# Designing a minibinder against YceD

Let's begin with a lone leucine, flanked on each side by three glutamates. It belongs to our target, the large ribosomal RNA subunit accumulation protein YceD from Hydrogenophilus, and it offers a hydrophobic patch in a very acidic neighbourhood. Every structure and binding effect we discuss is a computer prediction, and none comes from a measurement.

Here is the target sequence: MSEHPDLLAQVFDPVAFVRGDAPWSGKVAAARFARAAEQIGDLAATLDWRVEPERTPEGRAASRLRLEGVLPVVCPHCLAVAPWTVAIERLVVWYRSAAAIPEEELEEENWDARVMDEPITLLELLEEELLLAWPQGAVHDGCALPGPAQVGEPLSPFSVLLQMER

And here is the starting design, an 82-residue minibinder: GAELLRKYIKRMDDAFPRKVHAYPFFLQVKKYAEDYIDGKLSAKEAIKKLREVDEEFQKKIKNKATSEAFRNRVNVIVAVIQ

Modelled complex:
């Protein structure tokens, strides 16, 4: 661990990062995810993050991003807070321009292309992946299976909360 | 209601702005959801168009995280409209 504890706030240079050939890791407080803040149920929660340098077979800079932990999230329909087990791993391959991204990227299942045309911090990059993976709380799978209720019974807390949003 | 749908569209806007190939599909989803809110499309028409956009997305974009995220969000919008 370096003397610079806020690696997430620094502008991320994936080429220099690969040249350094050492992973970075740490903890991040949920409060730092400003774009996600309204959906977070406990801003004191923390996630573990890690970024590892990689190269493609062609020598292109890549970064393996990991974000793991339990994040309490707010359902906009129920207002209930539920734990989300975050387990994100993404391989990002870096390109100088959109024109340099091969058409095969459209068919690629396991990595994502990004363009190095504007500065980005690791915090911003991780938040984008968090938002992409965010559970869709408006339709709680399994949240309405509490008992032997018949089809059409409006006894779930979710149904009550929908009425309150009128 | 319309307010819940507008809030959800804004959340989607936050999730997709840097996905170069996916972003045009998000714009179509936003358009059809807004057309429903504005009364330009019925619920049935909007749902049909939204599902067609998702089908085209899934044919073109194979990245697992992106395609799953897109489908999940279309499913929520359809559920809210229904």
């Amino acid at each position: 661990m370096s003397e610079h504890p806020d690696l997430l706030a620094q502008v991320f240079d994936p080429v220099a990062f690969v040249r350094g050939d050492a992973p970075w890791s740490g903890k991040v407080a949920a409060a730092r995810f400003a774009r996600a803040a309204e959906q977070i149920g406990d801003l004191a929660a923390t996630l573990d993050w890690r970024v590892e340098p990689e190269r493609t077979p062609e020598g292109r800079a890549a970064s393996r991003l990991r974000l793991e932990g339990v994040l309490p999230v707010v359902c906009p329909h129920c207002l209930a807070v539920a734990p989300w087990t975050v387990a994100i791993e993404r391989l990002v391959v870096w390109y100088r321009s959109a024109a340099a991204i091969p058409e095969e990227e459209l068919e690629e299942e396991n990595w994502d292309a990004r363009v190095m045309d504007e500065p980005i911090t690791l915090l911003e990059l991780l938040e984008e992946e968090l938002l992409l993976a965010w559970p869709q709380g408006a339709v709680h799978d399994g949240c309405a299976l509490p008992g032997p209720a018949q089809v059409g019974e409006p006894l779930s807390p979710f149904s009550v909360l929908l009425q309150m949003e009128r | 209601g319309a307010e819940l749908l507008r809030k959800y569209i804004k959340r989607m806007d936050d999730a997709f702005p840097r996905k170069v190939h996916a972003y045009p599909f998000f714009l179509q989803v936003k358009k059809y959801a807004e057309d429903y809110i504005d009364g330009k499309l019925s619920a049935k028409e909007a749902i049909k168009k939204l599902r067609e956009v998702d089908e085209e997305f899934q044919k073109k974009i194979k990245n697992k995280a992106t395609s799953e995220a897109f489908r999940n969000r279309v499913n929520v919008i359809v559920a809210v409209i229904q």

That leucine is the target's L106. The binder reaches its acidic stretch mainly through loops, while binder helices 1 and 4 meet the target's L131 and L132. Substitutions are always in the binder, and each variant is built on, and compared with, the current lead.

## D14R

We start in helix 1, where D14 makes a backbone hydrogen bond with the target's R35. With arginine here, the prediction is essentially unchanged. The binder shifts but keeps that bond, which plausibly tolerates a charge reversal because it involves backbone. The starting design remains the current lead.

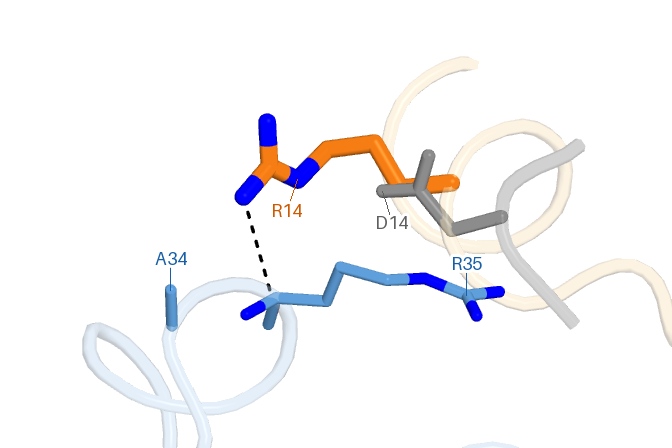
D14R beside the target's A34 and R35, with the old side chain in gray, the new one in orange and target residues in blue. These views use one predicted model apiece and draw its polar contacts as dashes; the discussion ignores those that don't recur across predictions.

## A69Y

A69, in helix 4, rests against the target's L132, and this variant makes it a tyrosine. It is expected to be a much weaker binder. No reliable binding arrangement emerges, probably because the ring cannot fit where a methyl group sat. We keep alanine.

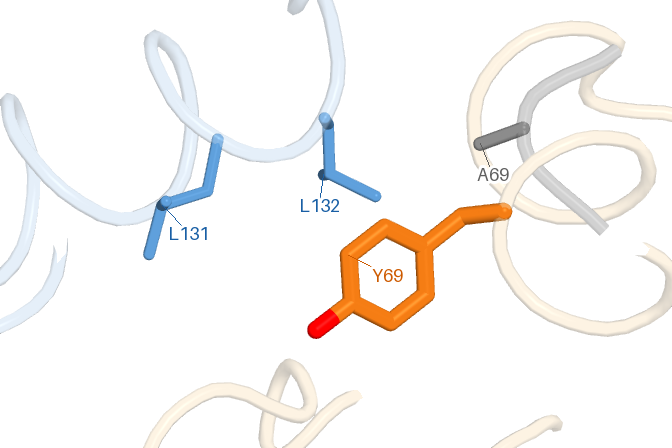
A69Y with the target's L131 and L132.

## R18K and R73A

Two arginines change together. R18, in the loop after helix 1, forms a salt bridge with the target's E128. R73, in helix 4, hydrogen-bonds to the backbone of the target's L131 and L132 and lies against Q136.

The pair underperforms badly in silico, and the binder can no longer be placed with confidence. Alanine cannot replace R73's hydrogen bonds, and lysine has a different reach from arginine, but we cannot divide the blame. Neither substitution stays.

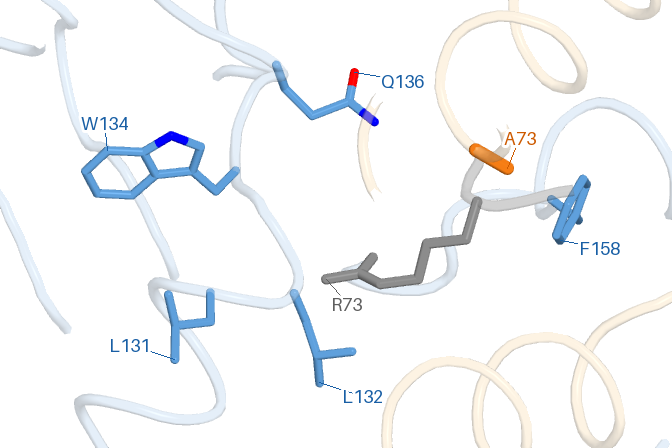
R73A among the target's L131, L132, W134, Q136 and F158.

## R18H

Now R18 alone changes, giving up its salt bridge with the target's E128 to become histidine. This is expected to help, and the variant becomes the current lead.

H18 hydrogen-bonds to the target's E128 and packs against both E128 and R114. A largely neutral ring may suit a spot between opposite charges. The binder also shifts, so the benefit may be partly indirect: its Y8 leaves the target's Q136 for P76 and L145.

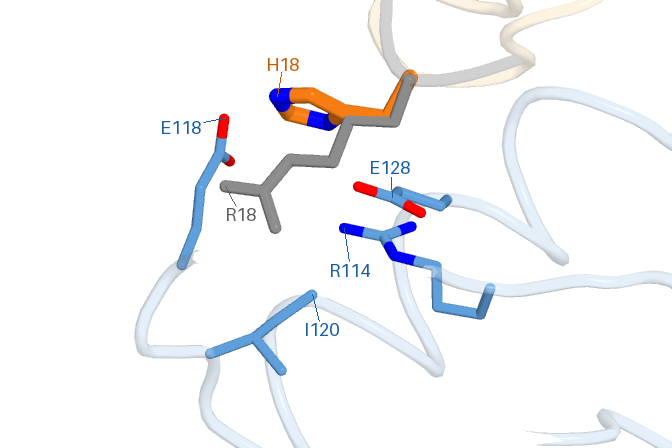
R18H with the target's R114, E118, I120 and E128.

## N72Y

N72, in helix 4, only grazes the target's Q136. Making it tyrosine is expected neither to help nor to hurt. Yet the ring lies against the target's P135, Q136, G147, P148 and V151, and Y72 hydrogen-bonds to the Q136 backbone. Why this extra contact earns nothing is unclear, and we keep asparagine.

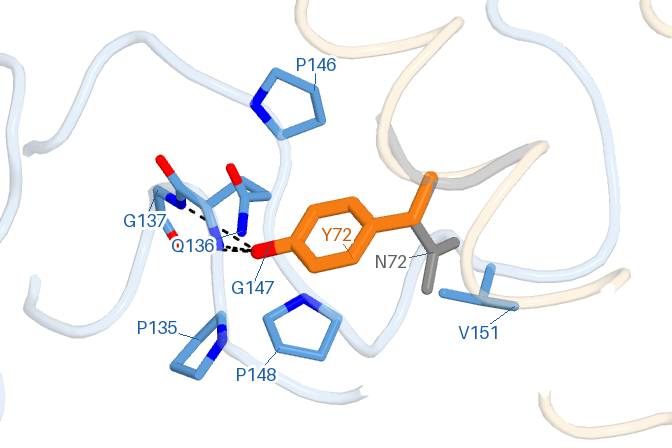
N72Y near the target's P135, Q136, G147, P148 and V151.

## D14S

We return to D14 and its backbone bond with the target's R35, this time with serine. The variant underperforms in silico and is dropped.

The bond survives, but the binder moves, losing contact with the target's P76, L145 and P146. Since arginine is tolerated here, loss of negative charge is a poor explanation. Serine's weaker preference for helices is one possibility.

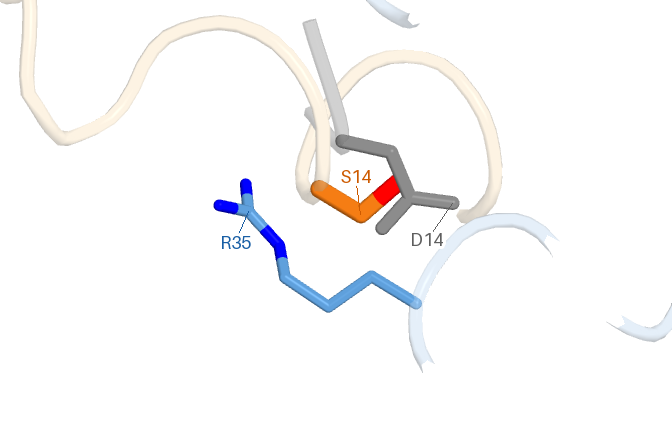
D14S next to the target's R35.

## R73E

In the current lead, R73 hydrogen-bonds to the backbone of the target's L131 and leans on Q136. Swapping it for glutamate is expected to hurt.

E73 hydrogen-bonds to the target's Q136, but the link to L131 is gone. Arginine can donate hydrogen bonds to backbone carbonyls and glutamate cannot, which likely explains the setback. R73 stays.

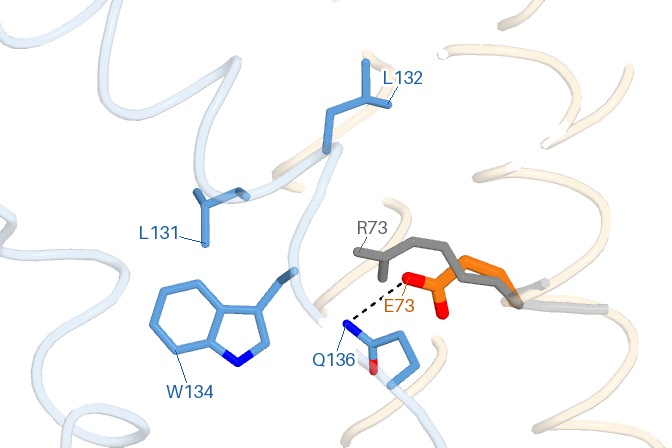
R73E with the target's L131, L132, W134 and Q136.

## K60R

K60, in helix 3, lies against our opening leucine, the target's L106. Arginine in its place performs about equally in silico. R60 hardly reaches the leucine, suggesting that this particular contact contributes little. The current lead keeps lysine.

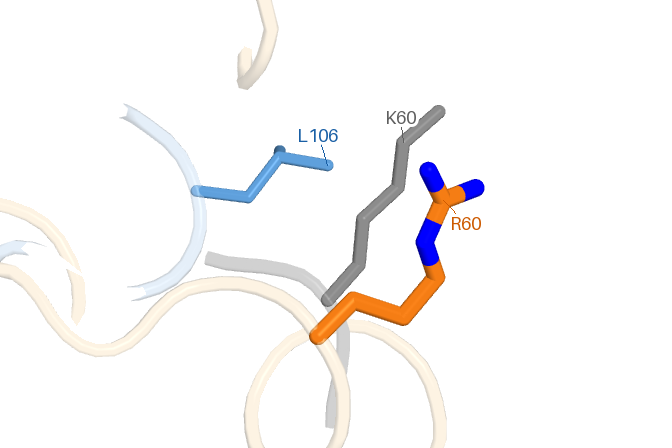
K60R beside the target's L106.

## R11D and K62P

R11, in helix 1, hydrogen-bonds to the target's Q39 and touches P76. K62, in the loop before helix 4, pairs backbone to backbone with the target's L106 and rests on E107. With aspartate and proline in their places, we expect a weaker binder.

D11 finds no lasting partner, and P62 merely brushes the target's E105 and E109. Proline lacks an amide hydrogen and restricts the backbone, so it may disrupt the pairing, though either substitution could be responsible. We discard both.

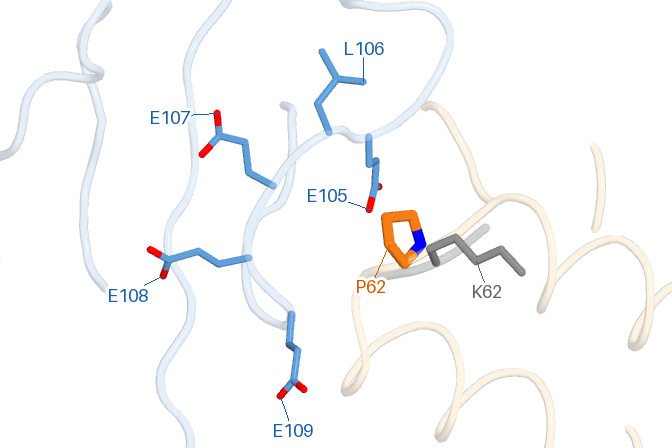
K62P along the target's E105 to E109.

## Y8F and T66Q

Y8, in helix 1, packs against the target's P76 and L145, while T66, in helix 4, hydrogen-bonds to the target's R90. They become phenylalanine and glutamine. This variant outperforms the current lead in silico and replaces it.

F8 keeps the same packing. Q66 hydrogen-bonds to the target's D112, and the binder's N63 also switches from R90 to D112. Nearby, the binder's K19 no longer sits close to the like charge of R90, and its V20 meets the target's I101. A better polar network is a plausible reason, but neither substitution is tested alone.

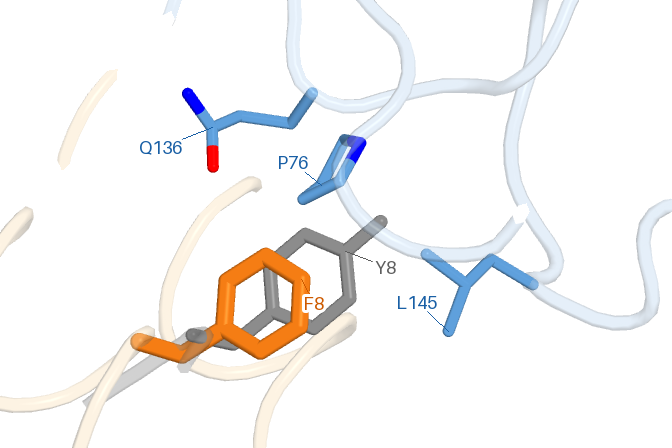
Y8F with the target's P76, Q136 and L145.

## V76A

The binder's V76, in helix 4, rests against the target's Q136. Trimming it to alanine leaves predicted binding about level. A76 scarcely touches Q136, and the binder's R11 and R73 each lose a hydrogen bond, apparently at little cost. Valine is retained.

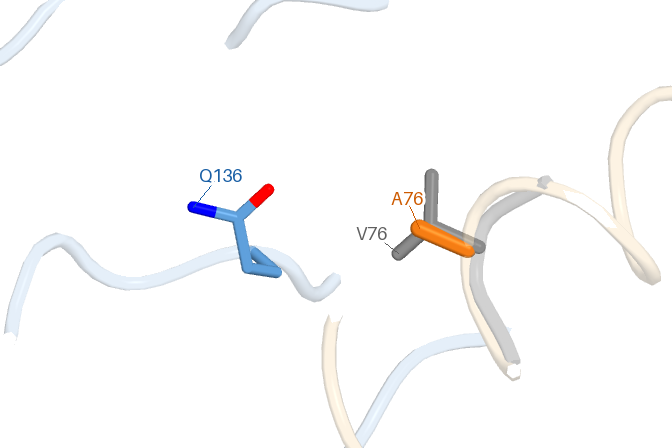
V76A next to the target's Q136.

## P17R

P17, at the end of helix 1, makes only glancing contact with the target's R35. With arginine there, the design is expected to be a stronger binder, so it becomes the current lead.

R17 itself has no steady partner on the target. Instead the binder shifts: its K7 forms a salt bridge with the target's E38 and its A15 settles on L131, while its F8 and R11 leave P76. Removing proline may let the backbone adjust, although the contacts don't establish the cause.

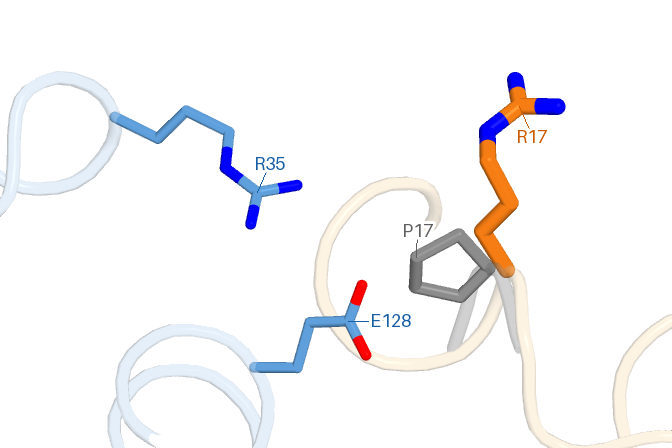
P17R with the target's R35 and E128.

## A69V

Back to A69, against the target's L132, now with valine. The substitution is expected to hurt, and alanine stays.

V69 still touches the leucine, but the binder is displaced, its A15 losing the target's L131 and its K64 losing its bonds to E109. Taken with tyrosine, this suggests a tight space where added bulk pushes the rest of the interface out of place.

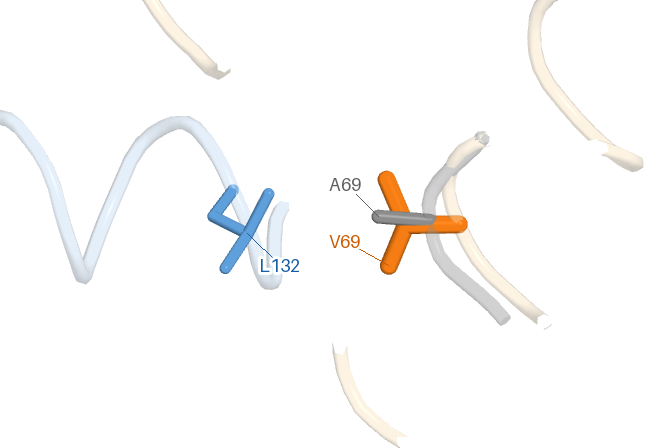
A69V against the target's L132.

## K62N and K64N

K62 pairs with the backbone of the target's L106. K64, at the start of helix 4, does likewise with the target's E109 and adds a salt bridge to it. Turning both into asparagine makes no appreciable difference in silico.

N64 hardly contacts E109, but N62 pairs with the backbones of both L106 and E109 and hydrogen-bonds to that of E107. The gains may offset the losses. Both lysines remain.

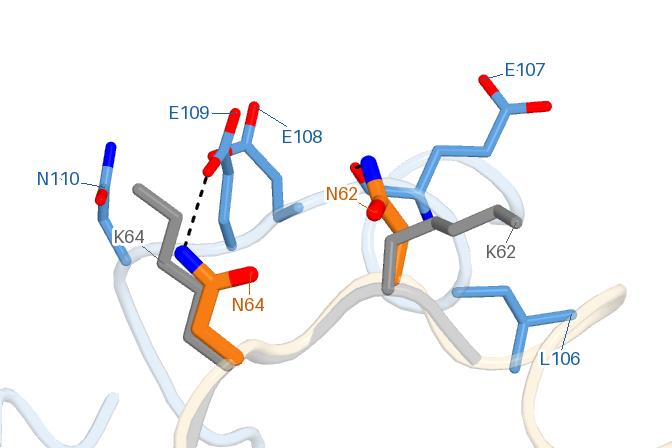
K62N and K64N along the target's L106 to N110.

## N75D

N75, in helix 4, has no lasting contact with the target, and here it becomes aspartate. The variant is expected to bind much as the current lead does. D75 finds no partner either, which probably explains the indifference, and we keep asparagine.

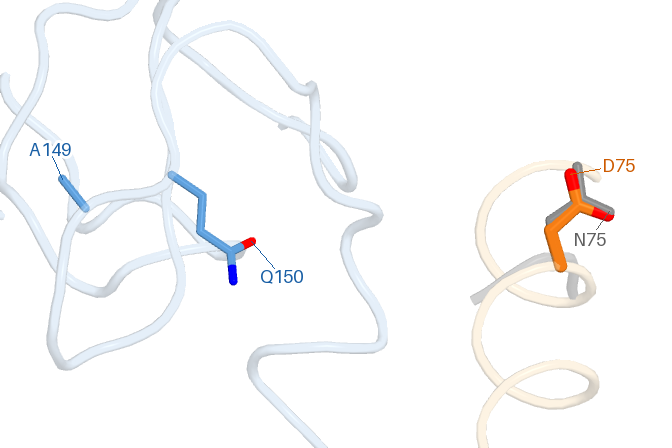
N75D with the target's A149 and Q150.

## The final design

The best design overall carries Y8F, P17R, R18H and T66Q. It is expected to be a far stronger binder than the starting design, and its interface is predicted with confidence.

Its sequence is: GAELLRKFIKRMDDAFRHKVHAYPFFLQVKKYAEDYIDGKLSAKEAIKKLREVDEEFQKKIKNKAQSEAFRNRVNVIVAVIQ

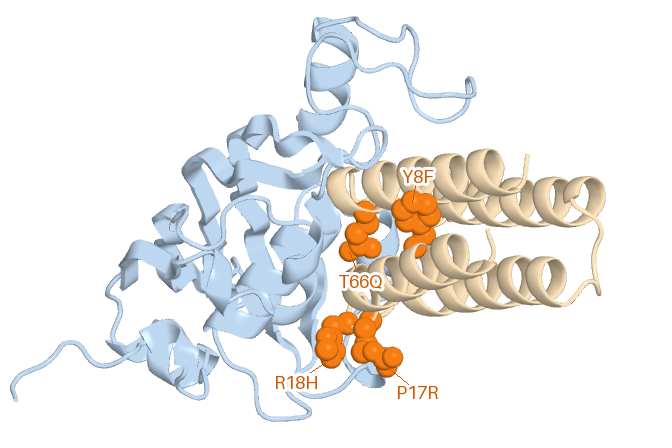
The final complex, with the target in pale blue, the binder in pale orange and side chains that differ from the start as orange spheres.

## What the predictions favor

Around the target's L131 and L132, the predictions favor a close hydrophobic fit from the binder's A15, F16 and A69, with position 69 kept small. Beside them, they favor arginine at binder position 73, donating hydrogen bonds to the target's backbone.

Between the target's R114 and E128, histidine is preferred to arginine at binder position 18, and arginine is preferred to proline just before it. The binder's K19, N63 and Q66 supply positive charge and hydrogen bonds to the target's D112, although Q66 is supported only together with F8.

Along the acidic stretch around the target's L106, the favored designs pair backbone with backbone through binder positions 62 to 64, where the lysine charges appear dispensable. Proline at 62 is suspect, though never tested alone.

Finally, the predictions argue against bulk at binder position 69, glutamate at 73 and serine at 14. They also give us no reason to chase contact for its own sake, since a well-packed tyrosine at 72 brings no predicted gain.